How an antibody meets Cas2: reading one design run mutation by mutation

The surface in question is a mixed one. The antibody covers helices rich in arginine, with small greasy residues tucked between them, and reaches over a strand edge and the loops near both ends of the chain. Charge and grease sit side by side, so neighboring positions on the binder can have quite different needs.

The target is Cas2, a CRISPR-associated endoribonuclease from Chromatiaceae; Cas2 proteins work with Cas1 in acquiring new CRISPR spacers. The binder is an antibody Fv, with a heavy chain (HC) and a light chain (LC). Both the structures and the binding verdicts below are computed, not measured at the bench. Numbering is sequential along each chain, not a standard antibody scheme.

Target sequence: MAFYLVCFDITEDRARYRVGAALLDYGTRVQRSVFEIEVPSGAELERLREAISQELAEDDDCRFYALCKTCRRRSTDTNGERVAYLPAAVLI

Starting binder sequence: VH: EVQLQQSGPELVKPGASVKISCKASGYSSSGNQINWVKQSHGKSLEWIGDINLYGASSSYNQKFKARATLTVDKSSSTAYMELRSLTSEDSAVYYCVKYIVDLGSDHDTVVWGTGTTVTVSS VL: DIVMTQSPASLAVSLGQRATISCRASKSESNHSFIVIHWYQQKPGQPPKLLIYLNSDLSSGVPVRFSGSGSGTDFTLNIHPVEEEDVATYYCQHVDGKPYTFGSGTKLEIK

Computed backbone of the complex, before any changes:
């Protein structure tokens, strides 16, 4: 599993919703157009990137920032709370 | 075609727990999350939470978070919802739901499960 | 949480006339949500069925007499002309941002 911070700037409402919905299959929405995701393989990542690129208009942008484990451990919000952390599907 | 088959009706006593299953068939590269929705007679639908079938994440409506647990069996593509400490207010039909977005096509859809009636009676 | 206020609660319409159902989304205190909705039809004893997705897009197999419109916080489902098979309860749902919240429903009857 590799962790990504995904940010986009998409102007058309339909495309924006659809890209966001696709990213929710891999993680969680943390801000309006910012997602924290885990992707199981490089092949899956390439599939996701290609599918998203087909939704983008010329002036749209979608960026994937890979985060290593140590970088994630040091990541916080302005209150000092940990970010870049996805709980497992089973929480109990 | 994607289909969601749910477990059968449940009759339970107050204070008990219930665990409902939802088996997905017909694979899609999108819509890996199973959502759960409660419908009480005479009331609107309420979203309970969702879980990714491949274990990436889960989330809960705060109203249900203390009493609901979502789990998944990846090998069988089956999601489960357990609801604890049942009261008569929990008598409802419970649905699993998939929101399917197929990037690269214009054929988004929403698939609803068959529904599971839970009756809580003393 | 975004609250969906749906009106009217019930509506009786003559065959061939127009039925108009509205939903209003509450303002979000967060910038984490876009207001995008789906519309569903539910007949007794059945699960809800998707009619309109993404505010205005017609789901596959849904007759063109159903239409969705609106933007911002105000959304409308129109049925014109109303036919006998349209007797059902209709729900809107907010779908971009969690929790996904539903309107309280509108029961449509033929007069």
């Amino acid at each position: 599993m590799a962790f990504y911070l995904v940010c986009f700037d998409i102007t058309e409402d339909r495309a924006r919703y659809r890209v966001g919905a696709a990213l929710l299959d891999y993680g969680t929405r943390v801000q309006r157009s910012v997602f924290e995701i885990e992707v199981p393989s490089g092949a899956e990542l390439e599939r996701l990137r290609e599918a998203i690129s087909q939704e983008l208009a010329e002036d749209d942008d979608c960026r994937f920032y890979a985060l290593c484990k140590t970088c994630r451990r040091r990541s916080t919000d302005t209150n000092g709370e940990r970010v870049a952390y996805l709980p497992a599907a089973v929480l109990i | 075609e994607v289909q969601l088959q749910q477990s059968g009706p449940e009759l339970v006593k107050p204070g008990a727990s219930v665990k409902i299953s939802c088996k997905a068939s017909g694979y899609s590269s999108s819509g890996n999350q199973i959502n759960w929705v409660k419908q009480s007679h005479g009331k609107s639908l309420e979203w309970i939470g969702d879980i990714n079938l491949y274990g990436a994440s889960s989330s809960y409506n705060q109203k249900f978070k203390a009493r609901a647990t979502l789990t998944v069996d990846k090998s069988s593509s089956t999601a489960y919802m357990e609801l604890r400490s049942l009261t008569s207010e929990d008598s409802a039909v419970y649905y699993c739901v998939k929101y399917i977005v197929d990037l690269g096509s214009d054929h988004d859809t929403v698939v609803w499960g068959t529904g599971t009636t839970v009756t809580v009676s003393s | 949480d975004i609250v969906m206020t749906q009106s009217p609660a019930s509506l009786a319409v003559s065959l061939g006339q127009r039925a108009t159902i509205s939903c209003r989304a509450s303002k979000s205190e967060s910038n984490h949500s876009f207001i995008v909705i789906h519309w569903y039809q539910q007949k007794p004893g059945q699960p809800p069925k998707l009619l309109i997705y993404l505010n205005s897009d017609l789901s596959s197999g849904v007759p063109v007499r159903f239409s969705g419109s609106g933007s911002g916080t105000d959304f409308t489902l129109n049925i014109h002309p109303v036919e006998e098979e349209d007797v059902a309860t209709y729900y809107c749902q907010h779908v971009d941002g969690k929790p996904y919240t539903f309107g309280s429903g509108t029961k449509l009857e033929i007069k």

Each round mutates the parent sequence, meaning the best design so far. A mutation is carried forward only if the new design is predicted to beat that parent. Residues marked HC or LC belong to the binder; the rest belong to Cas2.

Q: When you have a moment, I would like to know how the HC G31L variant compares with the starting design in its affinity for the target.

A: It is predicted to outperform the reference, so L31 joins the parent sequence. G31, in CDR-H1, used its backbone to hydrogen-bond D25. L31 has no steady contact with Cas2, so the gain doesn't come from leucine touching the target. The whole pose shifts instead: HC Y54 now packs on Y26 and G27, and HC K98 forms a salt bridge with D25, while LC D96 loses its salt bridge with R29. Why leucine favors this pose is not clear from the contacts.

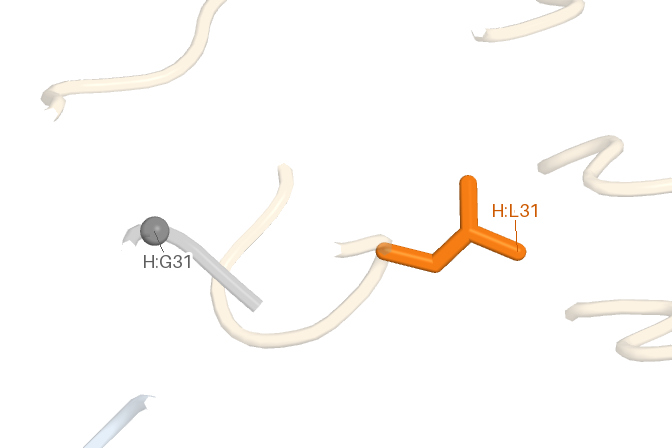
HC G31L with the old side chain in gray and the new one in orange; no target residue, which would be blue, is close enough to be drawn. These views use one predicted model apiece and draw its polar contacts as dashes; the text goes by what most predictions agree on, which may be fewer bonds.

Q: What is the net effect on binding when the parent is altered to give the HC L103E variant?

A: A large net loss in predicted binding; the parent stays. L103, in CDR-H3, packs on R18, A22, A51, I52 and E55. With glutamate there, the model finds no placement it can trust. A likely reason is that a charged side chain is a poor match for the greasy part of this pocket, and E55 carries the same negative charge.

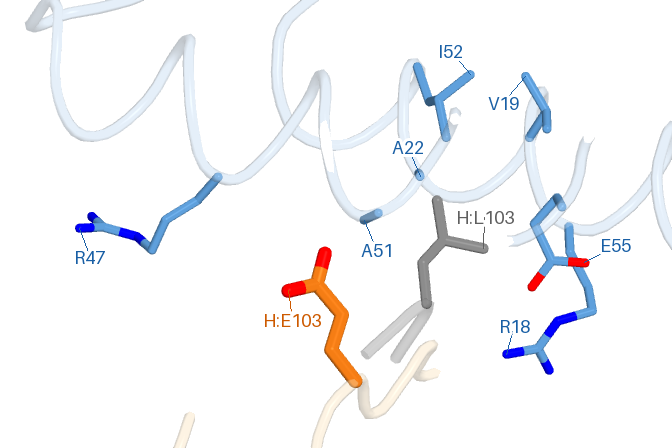
HC L103E beside R18, V19, A22, R47, A51, I52 and E55.

Q: What happens to binding of the target when the binder carries HC D106V/LC S33H/LC L54F?

A: Binding probably deteriorates, and the parent is kept. In CDR-H3, D106 makes salt bridges with R14 and R18, though it also sits near the like-charged E55; V106 has no steady contact. In CDR-L1, H33 only grazes R32, where S33 touched nothing. In CDR-L2, F54 still packs on R14 and Y17 but trades R18 for D13. Losing the charge pairs may contribute, but three mutations move together and none can be singled out.

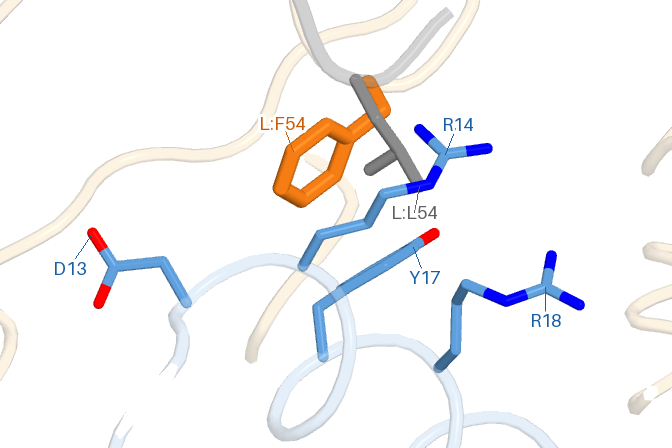
LC L54F beside D13, R14, Y17 and R18.

Q: I would be grateful to learn whether the HC Y54W variant is expected to keep, gain or lose binding to the target.

A: It is likely to lose binding, so Y54 stays. This CDR-H2 residue packs on Y26, G27 and L86, and tryptophan touches the same three. The differences lie elsewhere: HC Y99 no longer packs on Y17 and A21, and HC V101 lets go of A22. Perhaps the larger ring can be housed only at the expense of its neighbors.

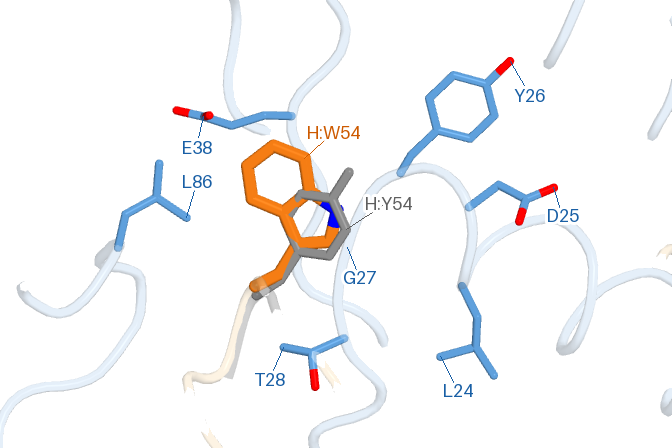
HC Y54W beside L24, D25, Y26, G27, T28, E38 and L86.

Q: When you have a moment, I would like to know how the HC Y54F variant compares with the parent in its affinity for the target.

A: It is predicted to match the reference closely, and the parent is left as it was. F54 packs on Y26, G27 and L86 just as Y54 does, and adds D25. Phenylalanine is tyrosine without the hydroxyl, so the inference is that the aromatic ring does most of the work here.

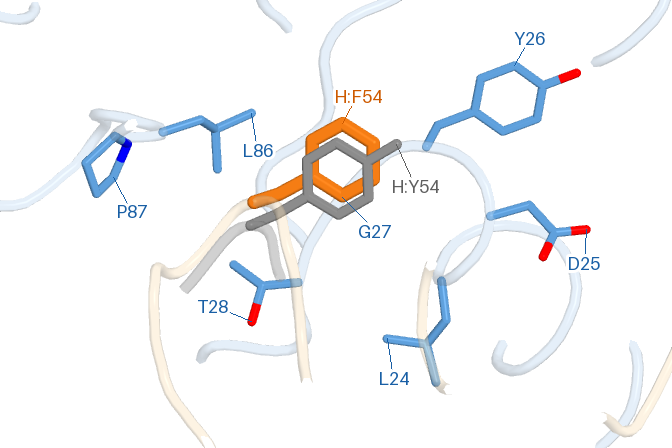
HC Y54F beside L24, D25, Y26, G27, T28, L86 and P87.

Q: What is the net effect on binding when the parent is altered to give the HC L103I/D106N/D108S variant?

A: A net loss in predicted binding; nothing carries forward. All three sit in CDR-H3. I103 keeps every contact that L103 had. N106 gives up the salt bridges with R14 and R18 and merely brushes E55, while S108 loses the salt bridge D108 made with R18. Removing two negative charges that face arginines is a plausible cause, but the round can't separate the three mutations.

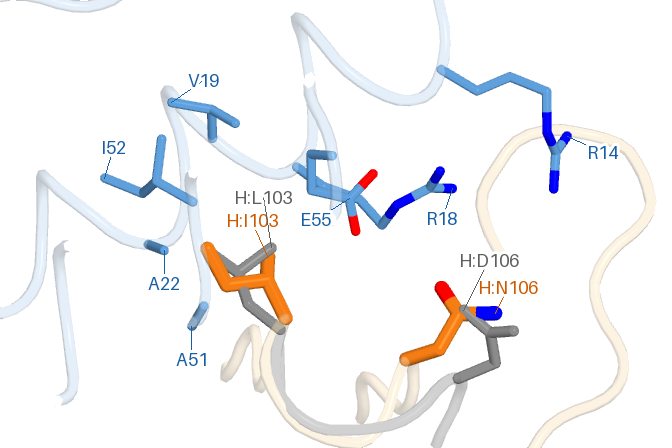
HC L103I and D106N beside R14, R18, V19, A22, A51, I52 and E55.

Q: What happens to binding of the target when the binder carries HC Q33R/HC D106G/LC L54V?

A: Binding probably improves, and all three mutations enter the parent sequence. In CDR-H1, Q33 packed on L24; R33 does too, and adds a salt bridge with D25. G106 gives up the salt bridges with R14 and R18, and V54 keeps R14 and Y17 but not R18. The pose also shifts, with HC N52 now hydrogen-bonding the backbone of L24 and D25. The new charge pair at D25 is an attractive explanation, but the credit belongs to the set.

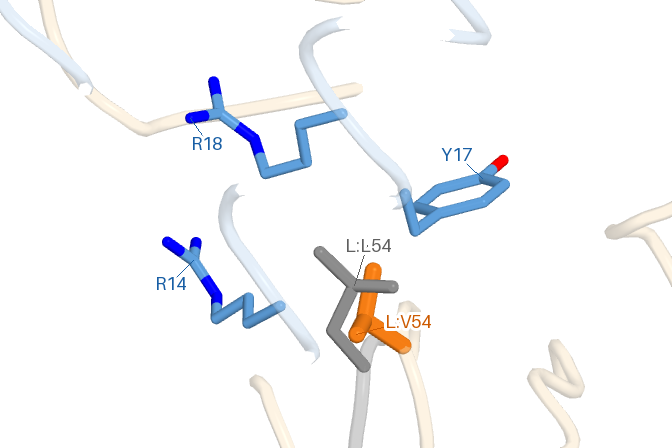
LC L54V beside R14, Y17 and R18.

Q: I would be grateful to learn whether the HC N52V variant is expected to keep, gain or lose binding to the target.

A: It is likely to gain binding, so V52 joins the parent. N52, in CDR-H2, made side-chain hydrogen bonds to the backbone of L24 and D25 and packed on Y26. V52 keeps only the packing on Y26, while nearby HC G55 gains a backbone hydrogen bond to E38. Possibly a nonpolar side chain suits the spot against Y26 well enough to outweigh the lost bonds.

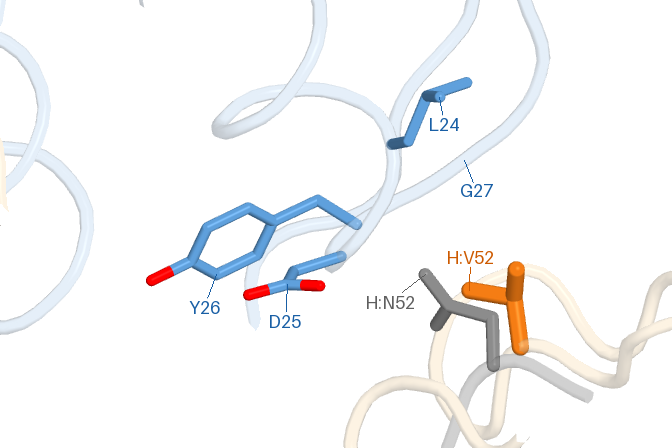
HC N52V beside L24, D25, Y26 and G27.

Q: When you have a moment, I would like to know how the HC L103Y variant compares with the parent in its affinity for the target.

A: It is predicted to fall far short of the reference, and L103 stays. Of leucine's five partners (R18, A22, A51, I52 and E55), Y103 keeps only A51. New contacts appear elsewhere, including HC R33 with D25 and HC Y99 with Y17 and A21, but they don't make up for it. Tyrosine is probably too bulky, or too polar, to settle where leucine did.

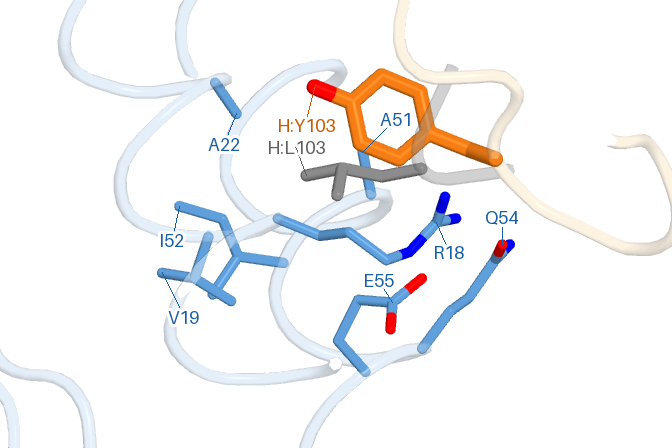
HC L103Y beside R18, V19, A22, A51, I52, Q54 and E55.

Q: What is the net effect on binding when the parent is altered to give the HC L103K/LC F34W/LC Y100W variant?

A: A large net loss in predicted binding; the parent is unchanged. K103 has no steady contact, so all five of leucine's partners are lost. In CDR-L1, F34 packed on D13 and R14, while W34 moves to R16 and R32. In CDR-L3, Y100 just grazed L24 and W100 touches nothing steadily. A positive charge in a pocket that includes R18 is one likely problem, though the mutations were not tested apart.

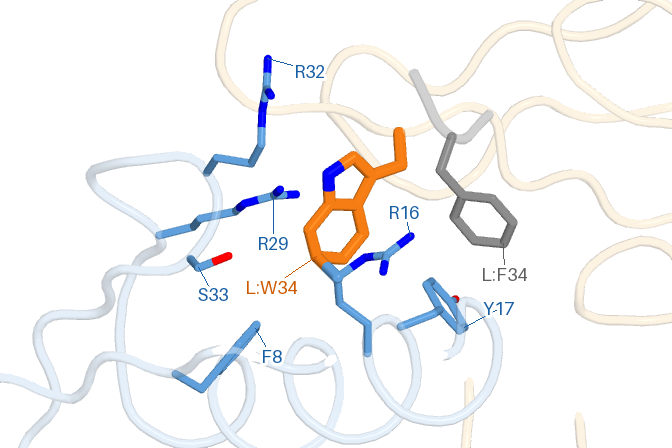
LC F34W beside F8, R16, Y17, R29, R32 and S33.

Q: What happens to binding of the target when the binder carries HC L53F/HC L103V/LC H38F?

A: Binding probably deteriorates, and by a large margin, so the parent holds. V103 packs on A51 and E55 but loses R18, A22 and I52. F53, in CDR-H2, drops a glancing contact with L91, and F38, in CDR-L1, grazes Y17 much as H38 did. Valine's shorter side chain may leave part of the pocket unfilled, but the mutations arrived together.

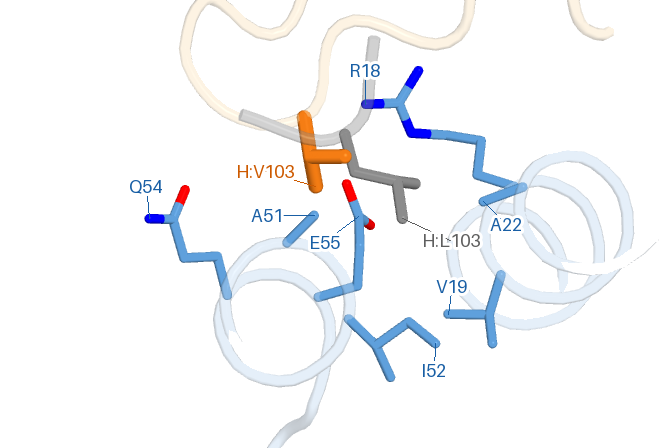
HC L103V beside R18, V19, A22, A51, I52, Q54 and E55.

Q: I would be grateful to learn whether the HC A56V variant is expected to keep, gain or lose binding to the target.

A: It is likely to keep it, with no real change, so A56 remains. This CDR-H2 residue packs on L91, and V56 packs on A89 instead. One small greasy contact replaces another, which fits the level result.

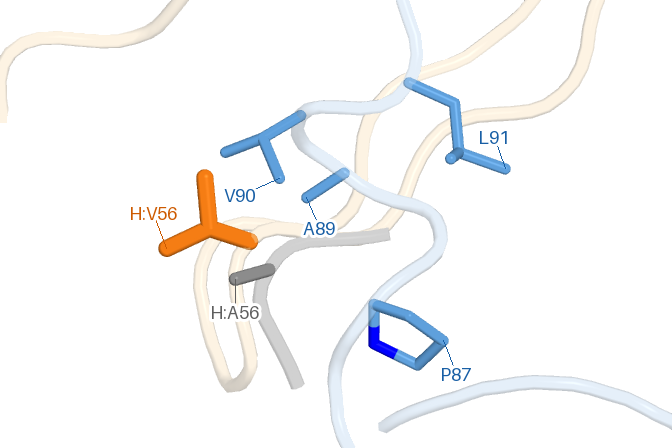
HC A56V beside P87, A89, V90 and L91.

Q: When you have a moment, I would like to know how the HC L103W/HC G106A/LC V95F variant compares with the parent in its affinity for the target.

A: It is predicted to fall far short of the reference, and the parent stands. W103 still packs on R18, A22, A51 and E55, losing only I52. A106 gains a backbone hydrogen bond to R14, and F95, in CDR-L3, packs on Y17 as V95 did. The contacts don't explain so large a drop, and no single mutation can be blamed.

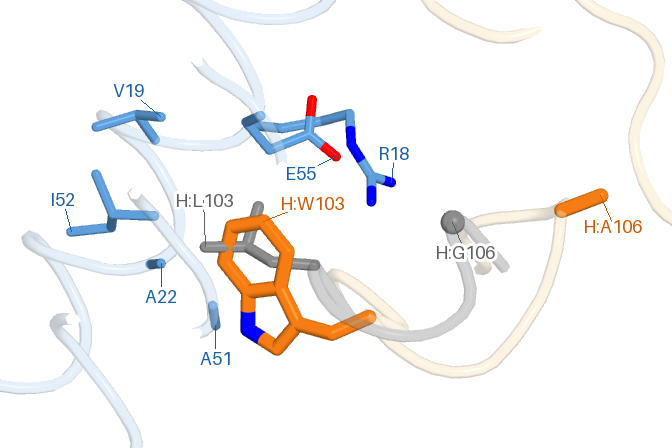
HC L103W and G106A beside R18, V19, A22, A51, I52 and E55.

Q: What is the net effect on binding when the parent is altered to give the LC N31D variant?

A: No net effect is predicted, and N31 stays. This CDR-L1 residue only grazes R32, and D31 makes no steady contact at all. Opposite charges could attract here, but the model shows no salt bridge.

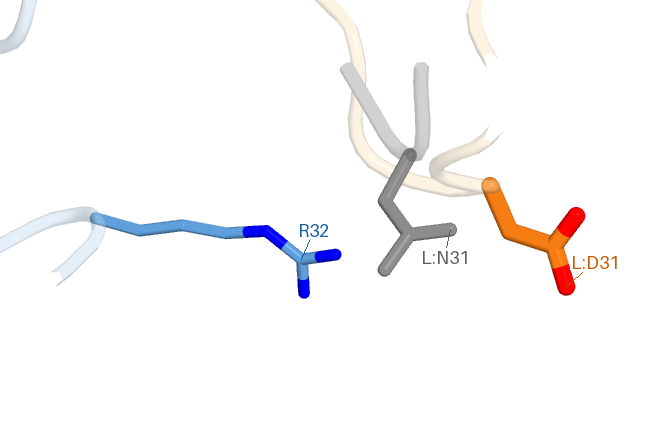
LC N31D beside R32.

Q: What happens to binding of the target when the binder carries HC G55N?

A: Binding probably deteriorates, so G55 is kept. In CDR-H2, G55 makes a backbone hydrogen bond to E38. N55 loses it and only brushes E38, L86 and P87. Nearby, HC V52 lets go of Y26 and HC S57 loses its hydrogen bond to T28, although HC R33 and K98 pick up new polar contacts. Any side chain at this spot may crowd a close backbone approach.

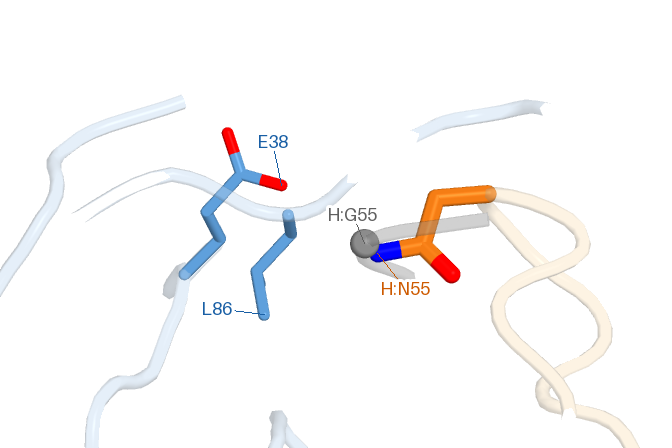
HC G55N beside E38 and L86.

The best design is therefore the one from the HC N52V round, carrying HC G31L/Q33R/N52V/D106G and LC L54V. It is predicted to bind far better than the starting design.

Final binder sequence: VH: EVQLQQSGPELVKPGASVKISCKASGYSSSLNRINWVKQSHGKSLEWIGDIVLYGASSSYNQKFKARATLTVDKSSSTAYMELRSLTSEDSAVYYCVKYIVDLGSGHDTVVWGTGTTVTVSS VL: DIVMTQSPASLAVSLGQRATISCRASKSESNHSFIVIHWYQQKPGQPPKLLIYVNSDLSSGVPVRFSGSGSGTDFTLNIHPVEEEDVATYYCQHVDGKPYTFGSGTKLEIK

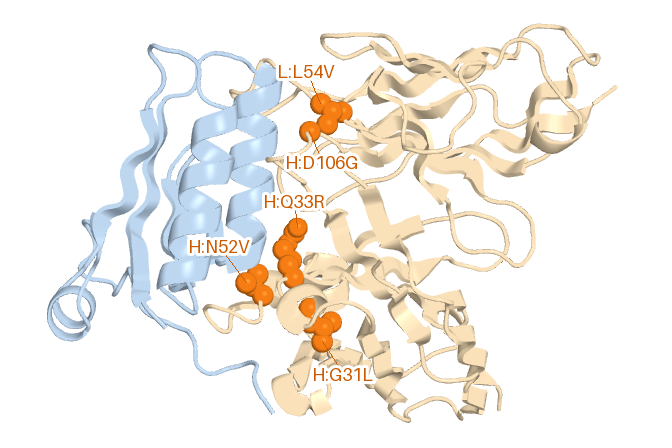
The whole final complex, with Cas2 in pale blue, the binder in pale orange, and the side chains that differ from the start as orange spheres.

What does this face of Cas2 want from a binder? Above all, the predictions favor leucine at HC 103, set among R18, A22, A51, I52 and E55. Glutamate and tyrosine each fail badly there on their own, and lysine, valine and tryptophan appear only in sets that fail badly. Isoleucine keeps the contacts, but its set also loses.

HC 54 wants an aromatic ring against Y26: tyrosine and phenylalanine serve equally, while tryptophan costs binding. Next to it, HC 52 favors a small greasy valine, and HC 55 is best left as glycine, close to E38.

Charge needs more care. HC D108 pairs with R18, LC D57 with R14 and LC D96 with R29, which makes them sensible to keep, though none was tested alone. HC R33 suits the neighborhood of D25, but it arrived with two other mutations. At HC 106, aspartate's salt bridges look dispensable, since glycine sits in a winning set, while valine and asparagine sit in losing ones. LC 54 is similar: valine came with a gain and phenylalanine with a loss, neither in isolation.

The things to avoid are charge or extra bulk at HC 103, a side chain at HC 55, and the assumption that more contacts always mean better predicted binding.